Designing a nanobody against a cysteine methyltransferase

The target is a cysteine methyltransferase from Actinomycetes: MDEDYVEAVLALVEQVPPGRVTTYGAIARLVGTAGPRQVGQVMALHGDAVPWWRVVHADGRPATCHDGTALKHLRAEGVPLTASGRVDVTPAR

The starting nanobody, numbered sequentially along its chain: EVQLVESGGGLVQPGGSLTLSCAASGFTDGILEDAWYRQAPGKKRELVAGILSNGYTLYDDSVKGRFTISRDNAKNSVYLQMNSLRAEDTAVYYCARYSWGSSGVLEAVWGQGTLVTVSS

Co-folded model of the target and the binder:
């Protein structure tokens, strides 16, 4: 995996503040190469030092990496979750 | 109302230069990234360059060394300096701002686009 790509993904995720979320697809569009699956690979392999739990699937499901602890982190930051444990990722606009 | 307005597009010869500008207004939320995308006829819109809120820049490989993205926070404007232009750079260029809405979810706002034509 290209080191510049990894660095760009991690730099973007590092800038997501507490209580805010984005999606793998949005990061892929922001980096401009590869798709959401490749973003997921970066997060799984290199994401320990960045707020990986703030990146969710397109349908709002939390990340399953890091022993499935994303939901706990999201709740601690006050991110609204549905009864099924999903984030509403529909943009206001 | 939030708005992005691009300007600076036009007709230029290969090897020439243009500066695109994007004036932002109405944004009250934090920004993750400002970016320039382009769309050539019959192709998908693709990233050209991005600048994160902390100043980190990223570029598509096809424009590295030729294009420079910058942001002037005082003027609430984003720029794309395009040098050594090639026919393949012909496209409609869009600026986009990715910001945090009141919902806490990342949202994109797009400009109307500005046409750059590099004659060959």
């Amino acid at each position: 995996m290209d080191e510049d790509y990894v660095e760009a993904v991690l730099a973007l995720v590092e800038q997501v503040p507490p209580g805010r979320v984005t999606t793998y697809g949005a990061i892929a569009r922001l980096v401009g190469t590869a798709g959401p699956r490749q973003v997921g690979q970066v997060m799984a392999l290199h994401g320990d030092a960045v707020p990986w739990w703030r990146v969710v699937h397109a349908d709002g499901r939390p990340a399953t990496c890091h022993d499935g602890t994303a939901l706990k982190h999201l709740r601690a930051e006050g991110v609204p979750l549905t009864a099924s444990g999903r984030v509403d990722v529909t943009p206001a606009r | 109302e939030v708005q992005l307005v691009e300007s600076g597009g036009g007709l230029v010869q290969p090897g020439g230069s243009l500066t695109l500008s994007c004036a932002a207004s109405g944004f009250t939320d934090g920004i993750l990234e400002d970016a320039w995308y382009r769309q050539a006829p019959g192709k998908k819109r693709e990233l050209v360059a991005g600048i994160l809120s902390n100043g980190y820049t990223l570029y598509d490989d096809s424009v590295k060394g030729r294009f420079t993205i910058s942001r002037d926070n005082a003027k609430n404007s984003v720029y794309l300096q395009m040098n050594s232009l090639r026919a393949e750079d012909t496209a409609v260029y869009y600026c986009a701002r990715y910001s945090w809405g009141s919902s806490g979810v990342l949202e994109a706002v797009w400009g109307q686009g500005t046409l750059v034509t590099v004659s060959s």

All structures and binding effects here are computed estimates that only experiments could confirm.

1. Does W100->F, in the binder's CDR3 loop, help or harm binding? Prediction: It helps. Both rings lie against V16, P17 and R20 in a target loop, while binder E107 stops packing against target A92. The smaller ring seems sufficient for this patch, though the contacts do not explain the gain. This variant replaces the starting design as the reference.

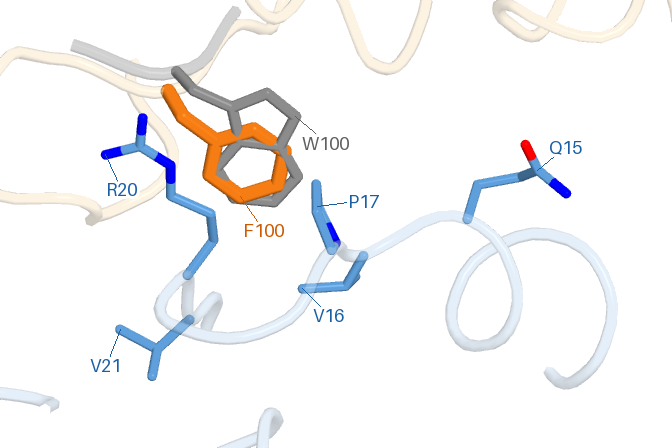
W100->F beside target Q15, V16, P17, R20 and V21, with the old side chain gray, the new one orange and target residues blue. Here and below, any dashes link polar atoms that lie close in one sampled model; the text counts only contacts that most of the models share.

2. Does Y98->F, in CDR3, make the binder stickier? Prediction: No, about equally sticky. The ring rests on L30 in a target helix with or without its hydroxyl, suggesting that the ring does the work. The reference keeps Y98.

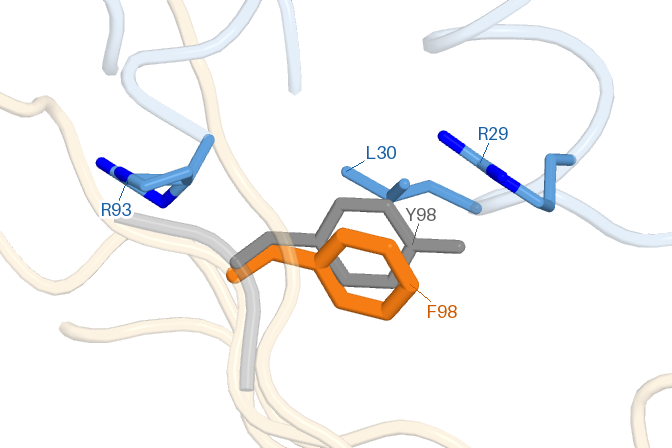
Y98->F beside target R29, L30 and R93.

3. What would you expect S53->N in CDR2 and G104->D in CDR3 to do to binding? Prediction: Probably weaken it greatly. In the reference, S53 grazes target Q15, and G104 forms a backbone-to-backbone hydrogen bond with target V21. The variant cannot be placed reliably on the target. Aspartate may disturb a backbone shape that glycine allows, but either change could be responsible, and neither is kept.

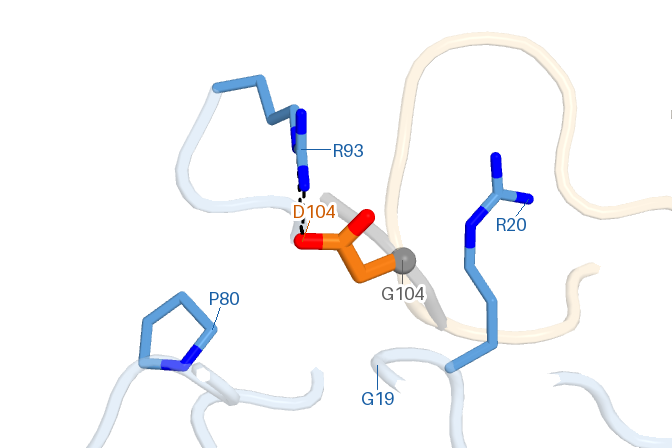
G104->D with target G19, R20, P80 and R93.

4. Will E33->A, in CDR1, let the binder engage the target more strongly? Prediction: Yes, more strongly. Both residues touch target L30. Alanine plausibly suits that greasy side chain because it offers a methyl group without bringing a charge alongside. This variant becomes the reference.

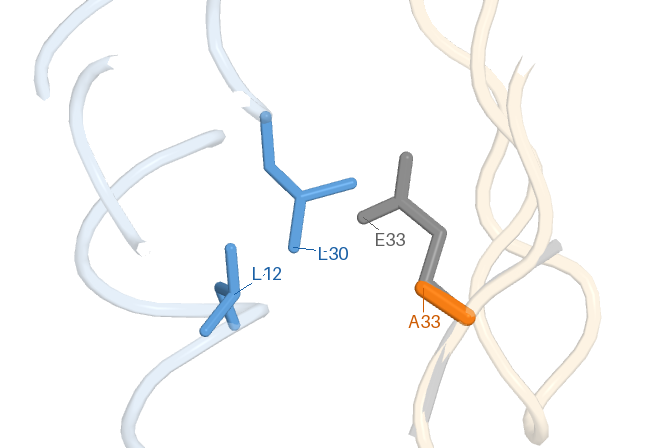
E33->A beside target L12 and L30.

5. Does trimming the same position further, A33->G, help or harm binding? Prediction: It harms. Alanine's contact with target L30 disappears, and glycine finds no lasting replacement. The methyl group apparently matters, and glycine may also loosen the loop. A33 stays.

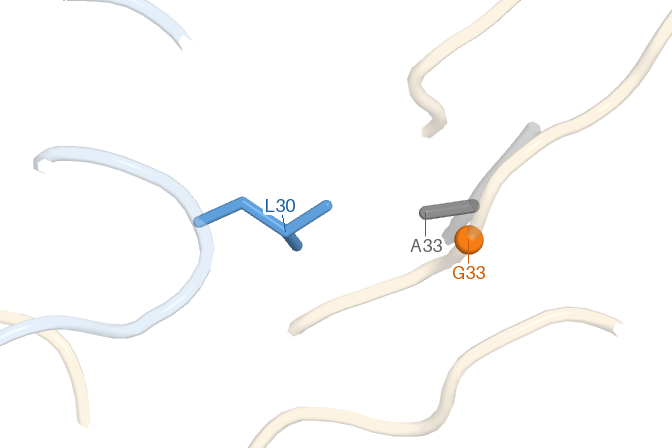
A33->G beside target L30.

6. Does L32->V, in CDR1, make the binder stickier? Prediction: No, less sticky. Leucine reaches both L12 and Q15 on a target helix, whereas valine, one carbon shorter, reaches only Q15. Losing the hydrophobic partner probably accounts for the decline, and the reference keeps L32.

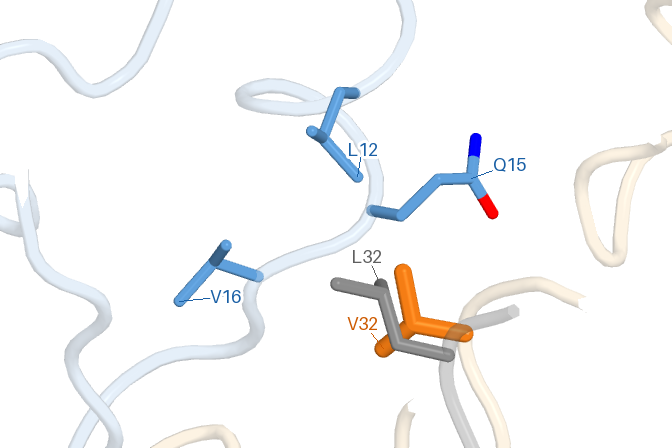
L32->V beside target L12, Q15 and V16.

7. What, if anything, should S53->D in CDR2 and Y98->I in CDR3 do to binding? Prediction: Probably weaken it greatly. In the current reference, S53 hydrogen-bonds to target Q15 and Y98 leans on target L30. No dependable arrangement of the complex emerges for the variant, and the effect of the added charge cannot be separated from that of the lost ring. Both changes are dropped.

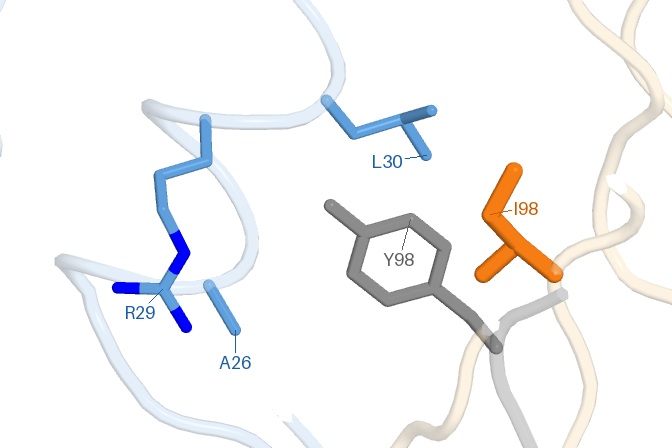
Y98->I with target A26, R29 and L30.

8. Will S102->D, in CDR3, let the binder engage more strongly? Prediction: No, about as strongly. Serine only brushes target A92, and aspartate makes no persistent contact. There seems to be little to lose here and no partner for the charge. S102 stays.

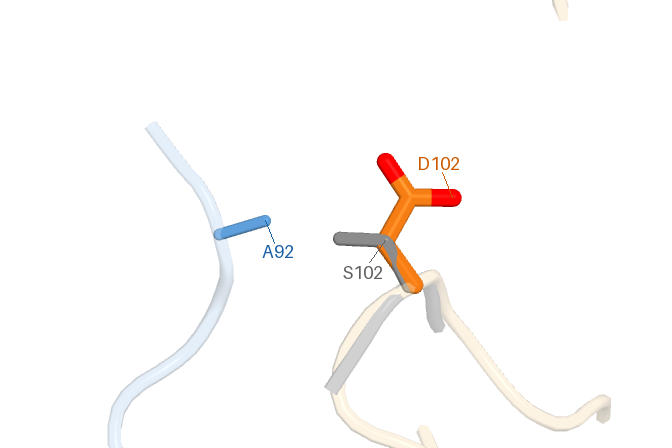
S102->D near target A92.

9. Taken together, do L32->F in CDR1 and G101->S in CDR3 help or harm binding? Prediction: They help. F32 keeps leucine's contacts with target L12 and Q15 and adds V16 and L30. S101 skims target R20, as glycine does, and also A92. Meanwhile, binder L52 loses target A11, and binder Y56 loses target E7. The ring's wider hydrophobic reach is a plausible cause, but neither change is tested alone. Both enter the reference.

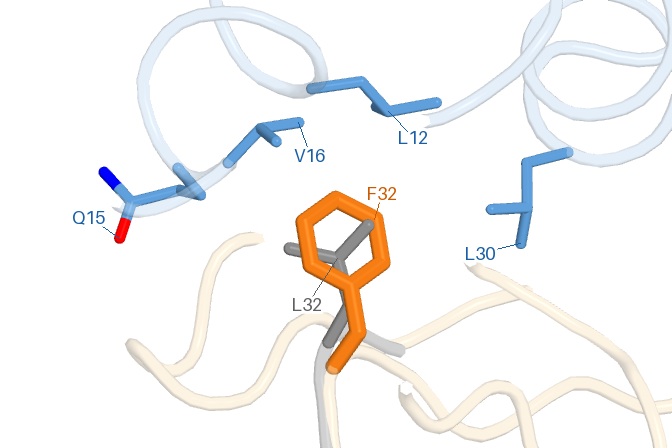
L32->F beside target L12, Q15, V16 and L30.

10. Does I31->V, in CDR1, make the binder stickier? Prediction: No, about equally sticky. Neither side chain stays in touch with the target, so removing a carbon presumably leaves the interface undisturbed. I31 stays.

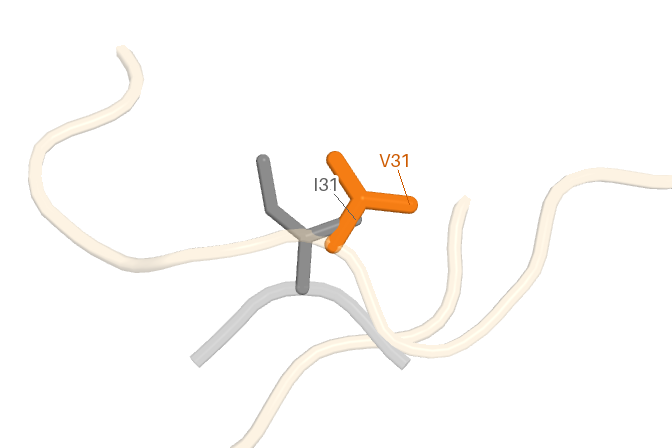
I31->V, with no target residue close enough to draw.

11. What would you expect from F32->Y in CDR1 combined with F100->E in CDR3? Prediction: Probably much weaker binding. In the reference, F32 meets target L12, Q15, V16 and L30, while F100 covers target V16, P17 and R20. The variant has no trustworthy bound structure. A hydroxyl and a negative charge may be costly on these largely nonpolar surfaces, though their separate effects are unknown. The reference stands.

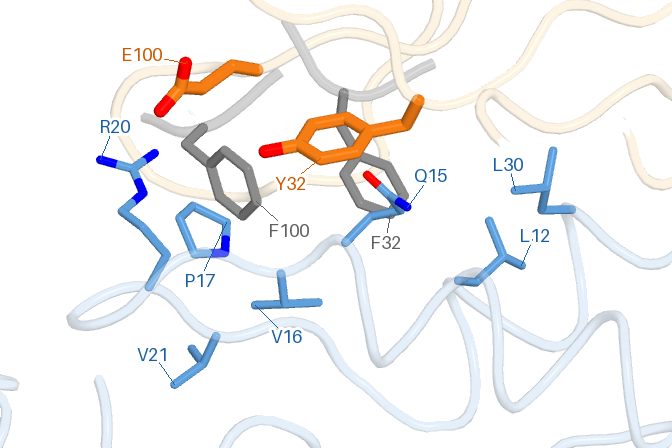
F32->Y and F100->E with target L12, Q15, V16, P17, R20, V21 and L30.

12. Will restoring tryptophan in CDR3, F100->W, let the binder engage more strongly? Prediction: No, about as strongly. Either ring covers target V16, P17 and R20. Phenylalanine's advantage in variant 1 does not reappear, perhaps because the binder has since changed at positions 32, 33 and 101. F100 stays.

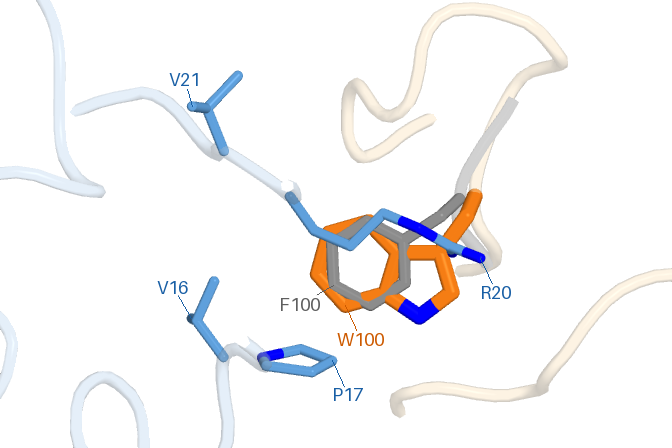
F100->W beside target V16, P17, R20 and V21.

13. Does L106->I, in CDR3, help or harm binding? Prediction: It harms. Isoleucine keeps the backbone hydrogen bond to V21 and the contact with T22 on a target strand, and even adds target A26. The contacts do not explain the loss, although branching closer to the backbone might strain the fit. L106 stays.

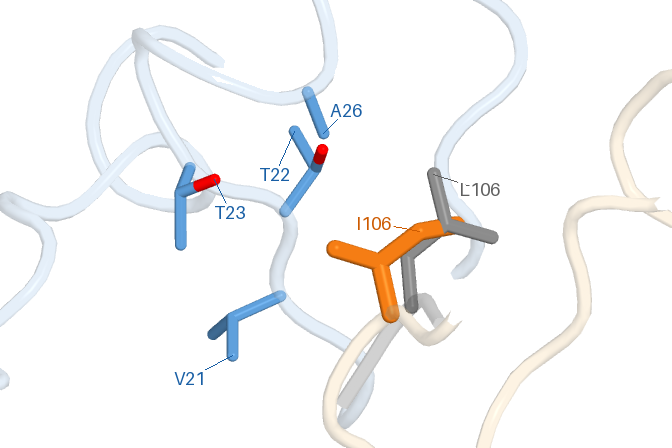
L106->I beside target V21, T22, T23 and A26.

14. Does F32->I, in CDR1, make the binder stickier? Prediction: No, less sticky. Isoleucine retains target Q15 but gives up L12, V16 and L30. Binder L52 and Y56 regain target A11 and E7, respectively, and binder S53 hydrogen-bonds to target Q15. These gains apparently cannot replace the ring's hydrophobic contacts. F32 stays.

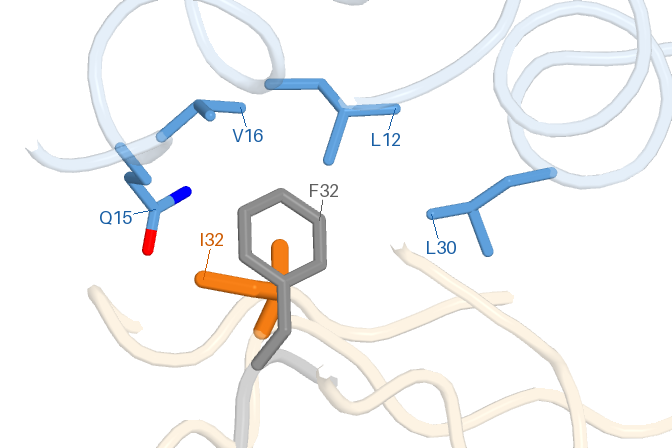
F32->I beside target L12, Q15, V16 and L30.

15. What, if anything, should S103->T in CDR3 do to binding? Prediction: Probably nothing. Both residues make only glancing contact with D88 in a target loop, so threonine's extra methyl seems to have little to press against. S103 stays.

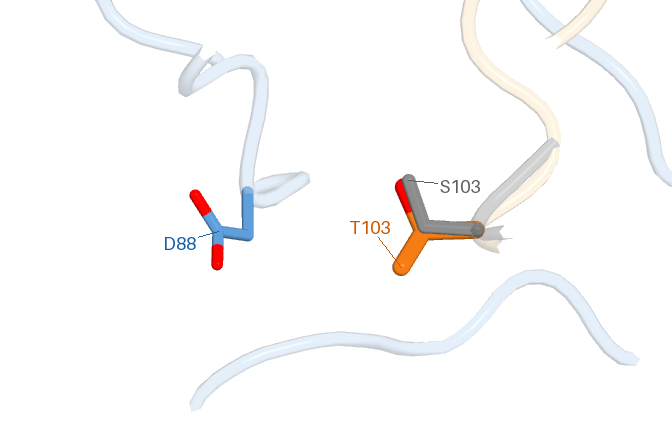
S103->T near target D88.

16. Will F32->A in CDR1 and F100->Y in CDR3 let the binder engage more strongly? Prediction: No, far less strongly. A32 trades the ring's packing against target L12, Q15, V16 and L30 for a backbone hydrogen bond to Q15. Y100 still covers target V16, P17 and R20, and binder L52, Y56 and L58 pick up target A11, E7 and V31, respectively. The missing ring is the likelier cause, but the new hydroxyl may contribute. Neither change is kept.

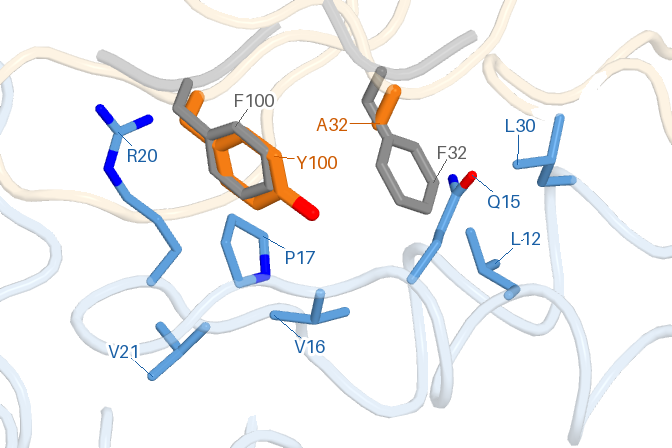
F32->A and F100->Y with target L12, Q15, V16, P17, R20, V21 and L30.

17. Do F32->W in CDR1 and S102->M in CDR3 help or harm binding? Prediction: They harm. W32 keeps phenylalanine's partners, adds target T22, A26 and I27, and hydrogen-bonds to the backbone of target L12. Where S102 has no stable contact, the M102 backbone bonds to target R20. Binder L52 regains target A11, and binder S53 its bond to target Q15. However, binder V105 loses its packing against target V21, and binder L106 its backbone bond to that residue. The bulkier pair may push CDR3 away from the strand, outweighing the gains. The reference stands.

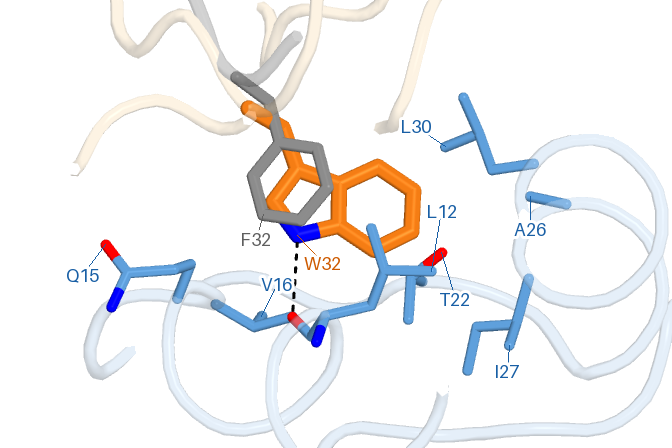
F32->W beside target L12, Q15, V16, T22, A26, I27 and L30.

18. Does Y98->G, in CDR3, make the binder stickier? Prediction: No, far less sticky. Glycine scarcely reaches target L30, on which tyrosine rests. Binder F32 also loses L30, binder N54 loses target Q15, and binder L52 shifts from target L12 to A8. A new salt bridge from binder D29 to target R20 and a hydrogen bond from binder S53 to target Q15 do not compensate. The ring probably helps seat the surrounding interface. Y98 stays.

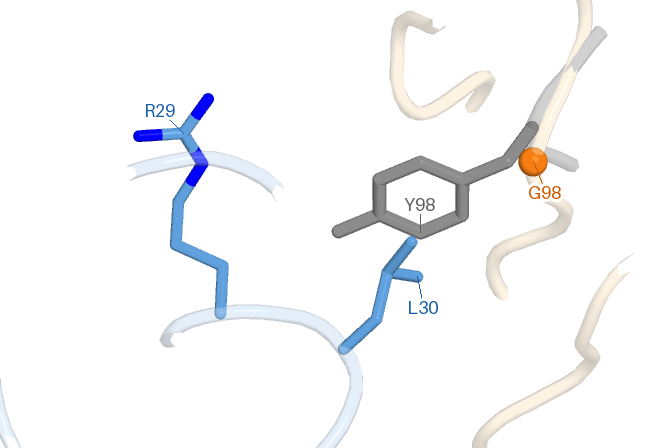
Y98->G beside target R29 and L30.

The best design is variant 9, which carries L32->F, E33->A, W100->F and G101->S and is predicted to bind far better than the starting nanobody: EVQLVESGGGLVQPGGSLTLSCAASGFTDGIFADAWYRQAPGKKRELVAGILSNGYTLYDDSVKGRFTISRDNAKNSVYLQMNSLRAEDTAVYYCARYSFSSSGVLEAVWGQGTLVTVSS

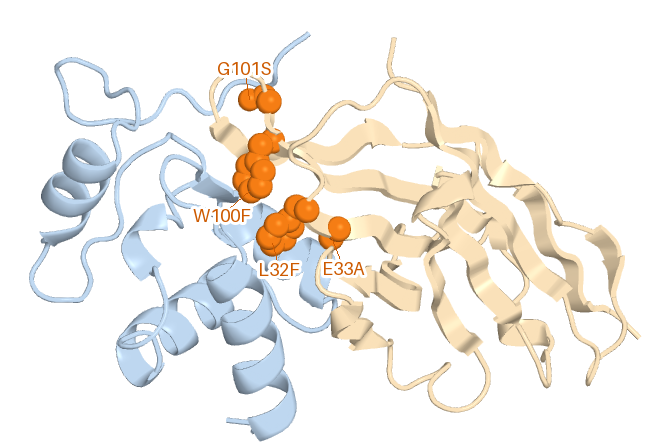
The final complex, with the target pale blue, the binder pale orange and the side chains that differ from the start as orange spheres.

The predictions favor a binder that covers target L12, V16, P17 and L30 with well-fitted nonpolar groups. That means phenylalanine at binder position 32, a small uncharged alanine at 33, and aromatic rings at 98 (tyrosine or phenylalanine) and 100 (phenylalanine or, in the final setting, tryptophan). They also favor keeping binder G104, V105 and L106 against the target strand at V21, where backbone hydrogen bonds join the chains. Binder Y37, L47, L52, N54, Y56 and E107 complete the modelled interface but are never varied, while the changes tried at 31 and 103, and aspartate at 102, make little difference.

The predictions argue against shorter aliphatic side chains at 32, glycine at 33 or 98, and isoleucine at 106. Tyrosine or tryptophan at 32 and acidic residues at 53, 100 or 104 are also suspect, though tested only in paired changes. On this target, extra contacts alone do not ensure stronger predicted binding, especially when they come at the expense of the hydrophobic patch or the strand pairing.